User: A tyrosine near the C terminus of 5-hydroxyisourate hydrolase, with histidines for neighbours, marks the site for this 82-residue minibinder. How do the two proteins meet?

Target: MSLSTHVLDTARGRPAPGLQVTCERRDGDGWQHLTTRETNDDGRIGDLLGREELTAGVHRLTFATGAWAAAHGRETFWPEVTVTFEIAAPDEHHHVPLLLSPFGYSTYRGS

Starting binder: RTREAIKELAGAEPEINVLLDSDEDQDILIVAMTVRGRELPPVLIDLKKRYPRKISDAALEAIGDEFFDEVIAKVRAILANQ

The two are predicted to dock like this:
């Protein structure tokens, strides 16, 4: 039971290592910071939130795509990408990936 | 074969990147294409819905052909919306 992400550079066909991802949970009208991590050499964070940290509620991931692009000599239209989603069953595994390119991005949750 | 079909449909040679997002609950094959300098929305194929058991490397080569029609249909739809 964890929250994970995977950042893939679809323009180059490779993972996006060293990309900072911040996870926050909605707290009234604002957001509570939970963690900030970096993707590994495979572009993954497997335990962005572990079992004891997963709770029900609205969450968001903020991907530091601009800083990553600058550090790797890449073009980007996206200084950051924020994906907001709801965790309804915190006892389940949640995977929220980012498919990233200079002028587009996609995310999904598998079935 | 897929490259040739996209070239015919779009009128230009595509650049194609294939990636895999493997996770506990899913294996998603990602086909990312650039046609005439324009990045298309990626095509996503859920491998676990199609192959619930583990697949050998040789079977993976055969899968590429099997997904041909699905990829072409999704590319056609994307291009029609542009």
């Amino acid at each position: 039971m964890s929250l994970s992400t995977h950042v893939l550079d679809t323009a180059r066909g490779r993972p996006a290592p060293g990309l900072q991802v911040t996870c926050e949970r909605r707290d009234g009208d604002g957001w509570q910071h939970l963690t900030t991590r970096e993707t590994n050499d495979d572009g993954r964070i497997g335990d962005l939130l572990g079992r004891e940290e997963l709770t029900a509620g609205v969450h968001r991931l903020t991907f530091a795509t601009g800083a990553w692009a600058a550090a790797h000599g890449r073009e980007t239209f996206w200084p950051e990408v924020t994906v907001t989603f709801e965790i309804a069953a915190p006892d389940e595994h949640h995977h929220v990936p980012l498919l990233l390119s200079p002028f587009g991005y996609s995310t999904y949750r598998g079935s | 074969r897929t490259r040739e079909a996209i070239k015919e449909l779009a009128g230009a040679e595509p650049e194609i990147n294939v990636l895999l997002d493997s996770d506990e609950d899913q294996d998603i094959l990602i086909v990312a294409m650039t046609v005439r300098g324009r990045e298309l929305p990626p095509v996503l194929i859920d491998l676990k819905k199609r192959y619930p058991r583990k697949i050998s490397d040789a079977a993976l080569e055969a899968i590429g052909d099997e997904f041909f029609d699905e990829v072409i249909a999704k590319v056609r739809a994307i291009l029609a919306n542009q």

Model: Every structure and effect here is a prediction, with no binding measurement behind it. That tyrosine is the target's Tyr108. Along with His6 and His95, it hydrogen-bonds to Asp21 on the binder's first strand. The binder's second and third strands lay nonpolar side chains against target Thr10, Leu99 and Tyr108. Each variant is compared with the incumbent, the best design so far.

User: What do the binder swaps Glu39His and Pro42Asn do?

Model: Predicted affinity is much lower. In the incumbent's loop, Glu39 hydrogen-bonds to target Ser101, and Pro42 rests on target Leu99 and Ser106. The variant has no reliable placement, so its contacts are unknown and neither swap can be singled out.

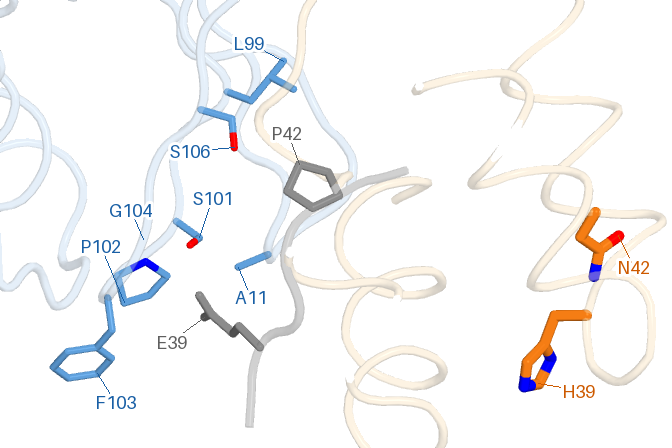
Glu39His and Pro42Asn are overlaid on the earlier pose near target Ser101 and Leu99, with old side chains gray, new ones orange and target residues blue. Only one of the repeated predictions is pictured each time, with dashes for its possible hydrogen bonds; the text counts only contacts that most of the models share.

User: And Ile28Met?

Model: Predicted affinity is about the same, so the incumbent stays. Both side chains reach from the second strand to target Tyr108, whose ring seems to accept either aliphatic partner.

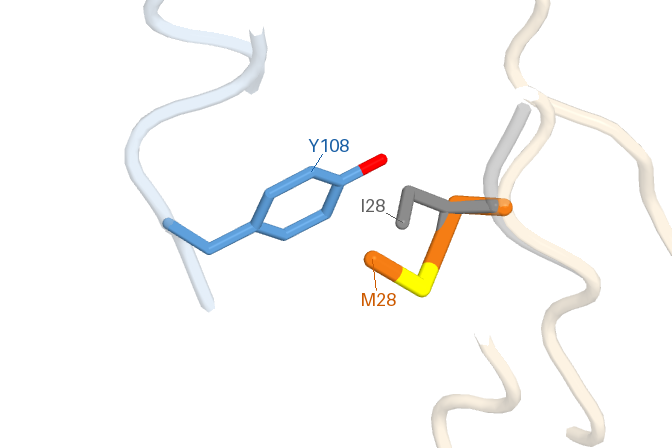
Ile28Met is shown beside target Tyr108.

User: What about Gln26Trp with Leu44Val?

Model: This variant has lower predicted affinity. The binder's loop residue Gln26 normally hydrogen-bonds to the backbone of target Gly110, while Leu44, on the third strand, touches target Tyr108. The new pose is uncertain, but tryptophan may forfeit that bond, and valine may fall short of the ring.

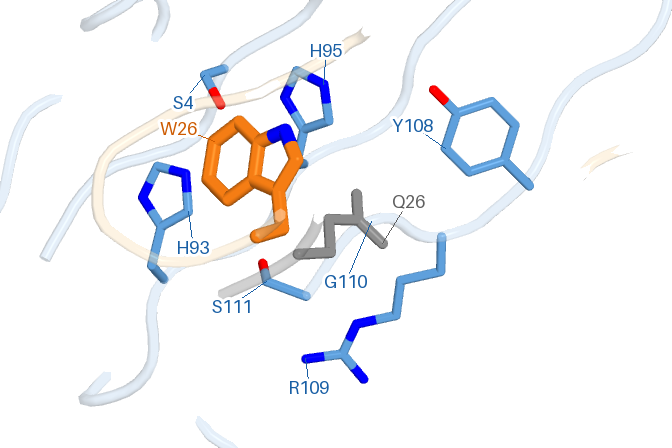
Gln26Trp appears near target Gly110 and Ser111.

User: How do Glu15Ile and Asp46Lys fare?

Model: They lower predicted affinity sharply and leave no trustworthy pose. The original contacts don't explain this: Glu15, on the binder's first strand, has no stable target partner, and Asp46, on its third, only grazes target Ser111.

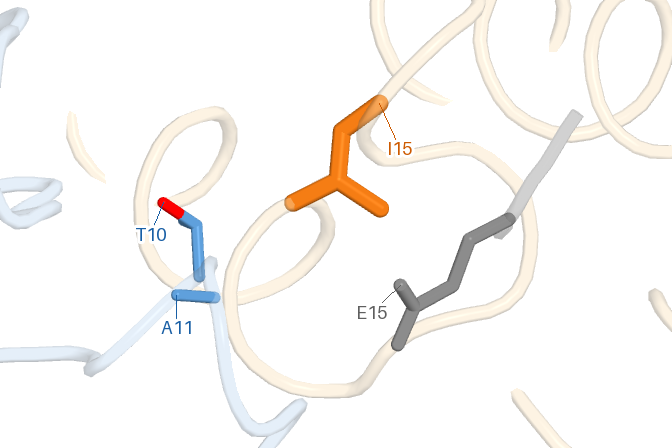
Glu15Ile is overlaid on the earlier pose near target Thr10 and Ala11.

User: Ser22Trp with Ile28Phe?

Model: Affinity is predicted to be lower. In the incumbent, the backbone of first-strand Ser22 hydrogen-bonds to target Arg44, and Ile28 meets target Tyr108. Large rings could crowd these contacts, though the variant's placement is too doubtful to tell.

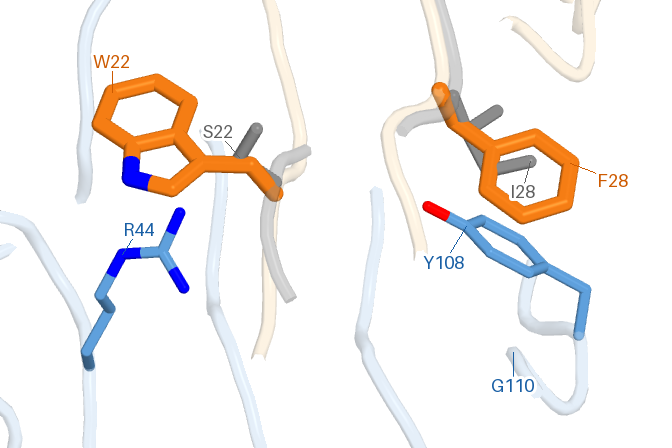
Ser22Trp and Ile28Phe are drawn with target Arg44 and Tyr108.

User: What happens with Leu19Tyr and Ile30Val?

Model: The pair gives lower predicted affinity. Leu19, on the binder's first strand, nestles among target Leu8, Thr10, Gly13 and Arg14, while second-strand Ile30 covers target Leu99. No clear pose emerges; tyrosine may be too large for its spot, or valine too short.

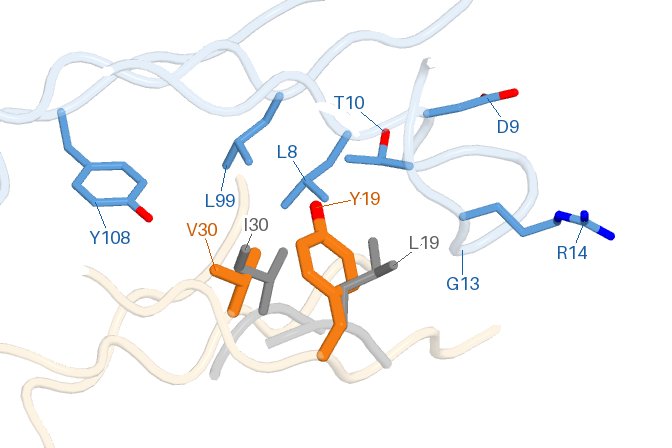
Leu19Tyr and Ile30Val appear with target Leu8, Gly13 and Leu99.

User: And Leu19Arg with Glu39Trp?

Model: Predicted affinity comes out far lower, with the binding geometry unresolved. Arginine would put a charge where leucine meets target Leu8, and tryptophan removes the carboxylate that bonds to target Ser101. Either could be costly.

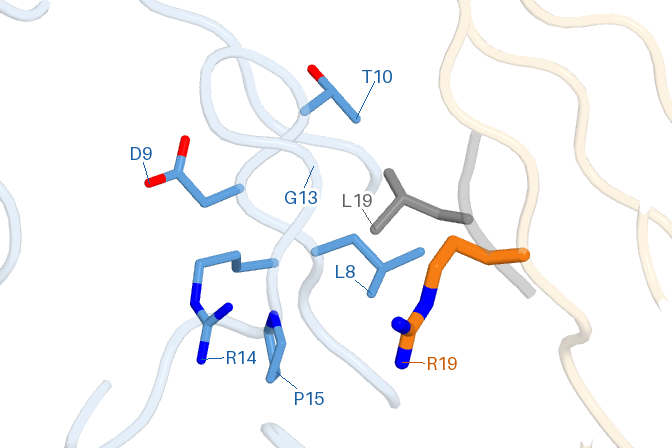
Leu19Arg is shown among target Leu8, Thr10, Gly13 and Arg14.

User: What do Gln26Val and Pro42Tyr do?

Model: They leave predicted affinity essentially unchanged and are not kept. Binder Val26 gives up the hydrogen bond to target Gly110, leaning on it and Ser111 instead. Binder Tyr42 retains proline's contacts with target Leu99 and Ser106 and hydrogen-bonds to Thr10. Further hydrogen bonds appear elsewhere, to target Arg44 and Ser4, so added contacts need not mean stronger predicted binding.

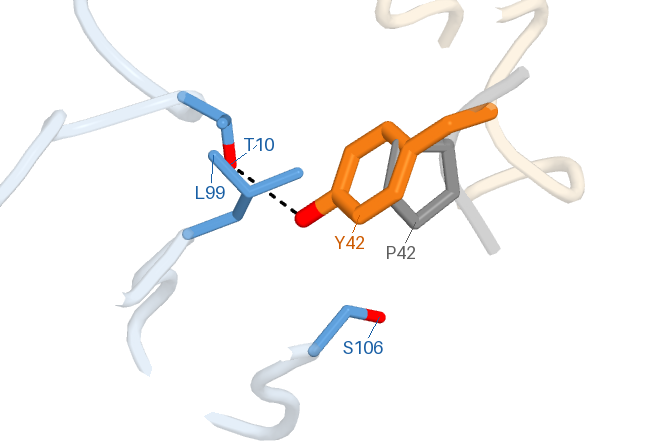
Pro42Tyr is drawn with target Thr10, Leu99 and Ser106.

User: How about Leu19Phe with Ala32Tyr?

Model: Expected affinity is lower. The binder's Leu19 and second-strand Ala32 both touch target Thr10. Two aromatic rings may overfill that space, although there is no dependable pose to confirm it.

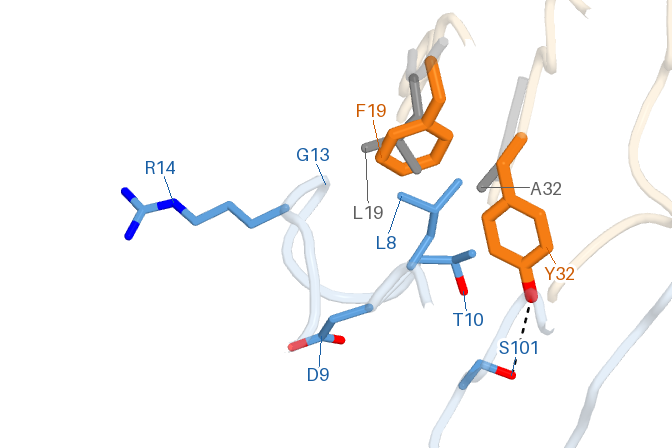
Leu19Phe and Ala32Tyr appear near target Leu8 and Thr10.

User: Leu19Ser with Asp21Tyr?

Model: This variant is far lower in predicted affinity and cannot be placed with certainty. Serine offers little of leucine's nonpolar surface, and tyrosine probably cannot reproduce the compact aspartate's hydrogen bonds to target His6, His95 and Tyr108.

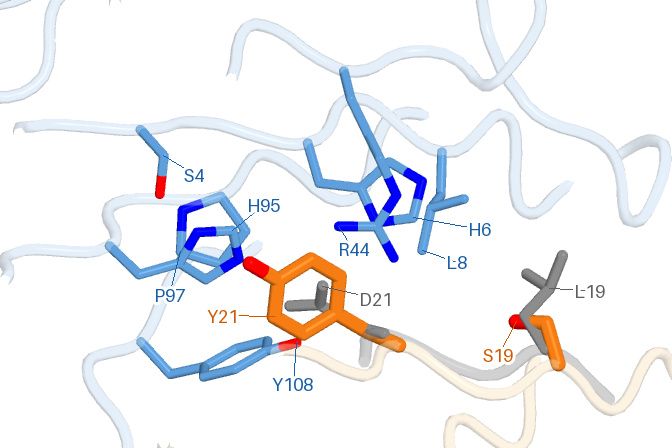
Leu19Ser and Asp21Tyr are overlaid on the earlier pose near target His6, Leu8, His95 and Tyr108.

User: What about Asp23Tyr and Leu44Tyr?

Model: Together they lower predicted affinity. The binder's loop residue Asp23 ordinarily hydrogen-bonds to target His93 and lies against His95, while binder Leu44 meets target Tyr108. The new contacts are undetermined, but either tyrosine may need more room than is available.

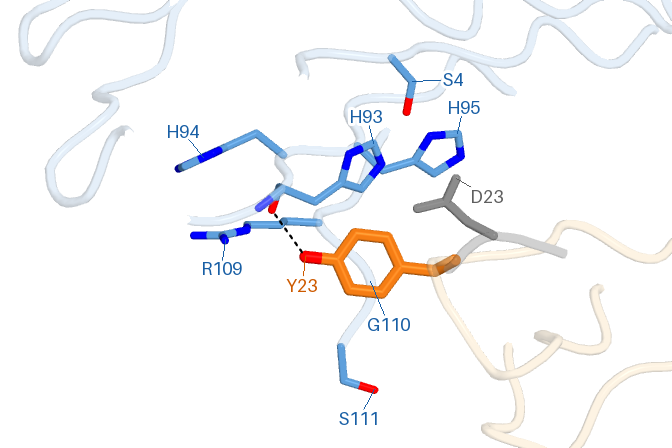
Asp23Tyr is shown near target His93 and His95.

User: And Ser22Tyr with Leu44His?

Model: Predicted affinity is much lower, and the pose is unsettled. Binder Ser22 bonds to target Arg44 through its backbone, so any harm from tyrosine there is presumably indirect. Histidine, being more polar than leucine, may suit target Tyr108 less well.

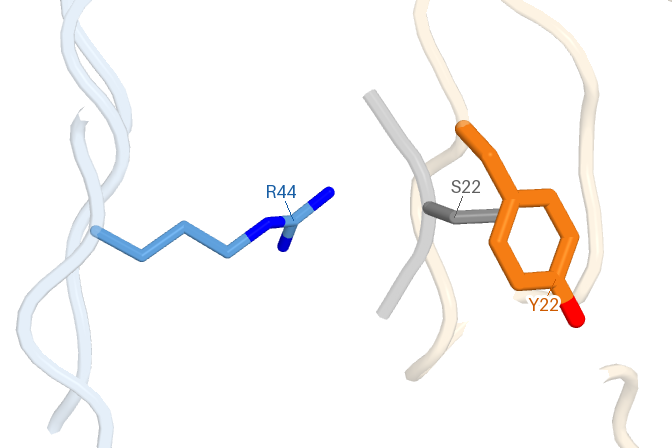
Ser22Tyr is drawn beside target Arg44.

User: What does Asp23Ser do?

Model: Predicted affinity is much higher, and this variant replaces the starting design as incumbent. Serine loses the hydrogen bond to target His93 but stays against His95, and binder Asp25 gains a backbone-to-backbone hydrogen bond with target Ser111. This swap stands alone, so it earns the credit. A smaller, uncharged side chain may let this acidic loop settle against the target's C terminus.

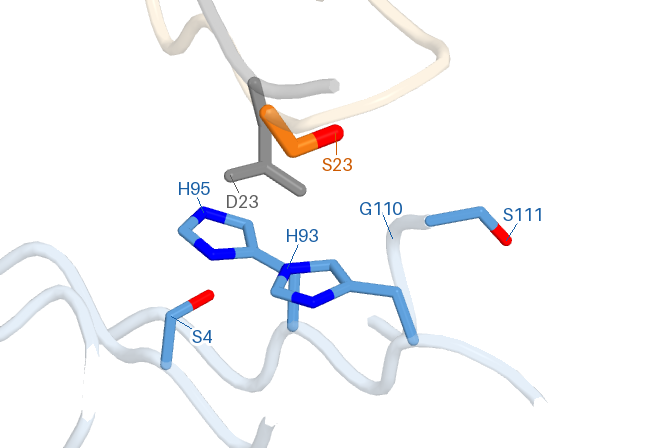
Asp23Ser appears with target His93, His95 and Ser111.

User: How do Asn17His and Asp46Pro fare on that background?

Model: They give higher predicted affinity, and both join Ser23 in the incumbent. On the binder's first strand, Asn17 bonds to the backbones of target Thr10 and Ala11 and touches Gly13. Histidine drops the Thr10 bond, keeps the rest and adds contact with target Arg12. Binder position 46 has no lasting target contact before or after.

Elsewhere, binder Asp57 gains a salt bridge with target Arg14, binder Arg53 meets target Arg44, and binder Ser23 bonds to target Ser111's backbone as binder Gln26 lets go of it. Binder Asp21 loses packing against target His6 and His95 but retains its hydrogen bonds. This suggests a shift in seating, which either swap could cause.

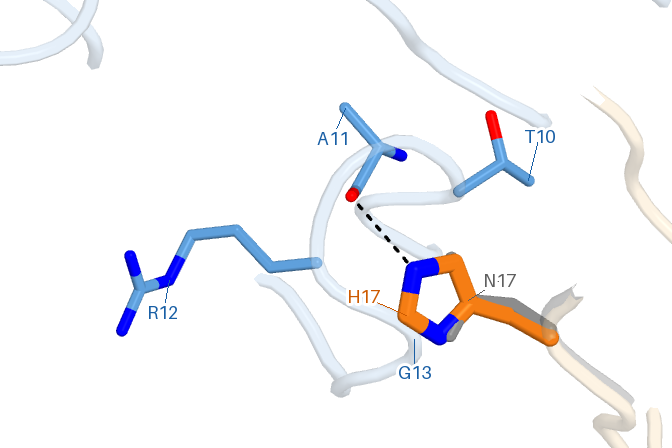
Asn17His is shown with target Ala11, Arg12 and Gly13.

User: Asp21Glu with Ser23Phe?

Model: Modelled affinity is far lower, so the incumbent stands. With no credible pose, the cause is inferred. Glutamate keeps the charge, but its extra carbon may misalign the bonds to target His6, His95 and Tyr108. Phenylalanine adds bulk beside target His95 and lacks a hydroxyl for target Ser111.

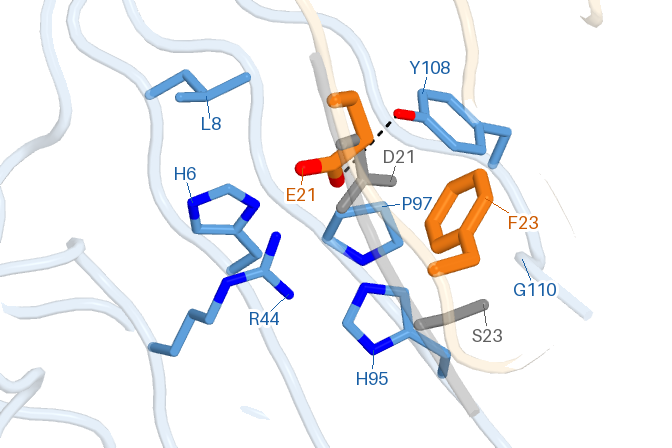
Asp21Glu and Ser23Phe appear near target His6, His95 and Tyr108.

User: What about Ile28Val with Ile55Leu?

Model: Predicted affinity is higher, and both swaps are kept. The smaller valine still touches target Tyr108, while the binder's loop position 55 has no persistent target contact with either side chain. Binder Pro42 loses its contact with target Ser106. These changes neither explain the gain nor show which swap supplies it.

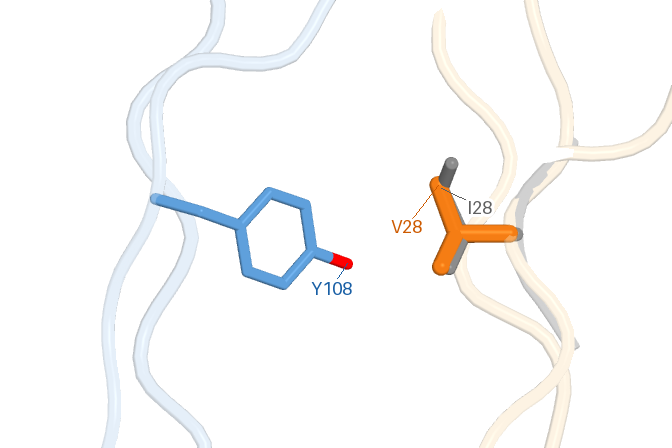
Ile28Val is drawn beside target Tyr108.

User: Which design is best overall?

Model: The one carrying Asn17His, Asp23Ser, Ile28Val, Asp46Pro and Ile55Leu. Its predicted affinity is much higher than the starting binder's, and its interface is modelled with confidence.

Final binder: RTREAIKELAGAEPEIHVLLDSSEDQDVLIVAMTVRGRELPPVLIPLKKRYPRKLSDAALEAIGDEFFDEVIAKVRAILANQ

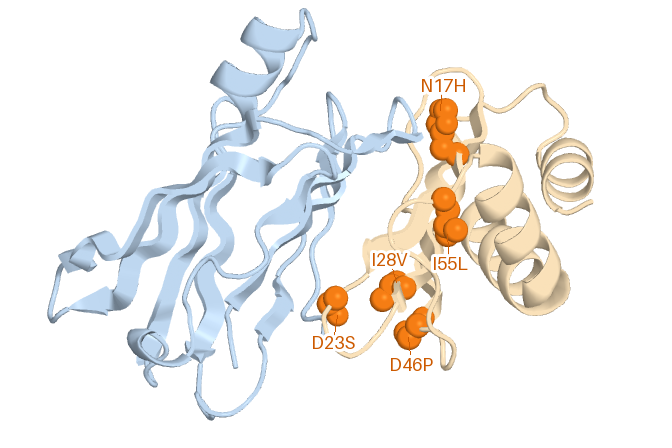
The whole complex shows the target in pale blue and the binder in pale orange, with changed side chains as orange spheres.

User: What does this target want from a binder?

Model: The predictions favor a first strand with a short carboxylate, Asp21, facing target His6, His95 and Tyr108, and an aliphatic Leu19 against target Leu8, Thr10 and Gly13. Binder His17 fits beside target Ala11 and Arg12. The clearest single preference is for small, neutral serine at binder position 23, whose loop meets target Ser111.

They also favor modest nonpolar side chains nearby: binder Val28 and Leu44 on target Tyr108, binder Ile30 on target Leu99, and binder Ala32 on target Thr10. The binder's acidic Glu39 and Asp57 supply polar links to target Ser101 and Arg14, respectively.

The predictions discourage replacing binder Leu19, Asp21, Glu39 or Leu44, combining Glu15Ile with Asp46Lys, and putting large aromatics at binder positions 22, 23, 26, 28 or 32. All of those warnings come from paired swaps, so the cost at any one position remains uncertain.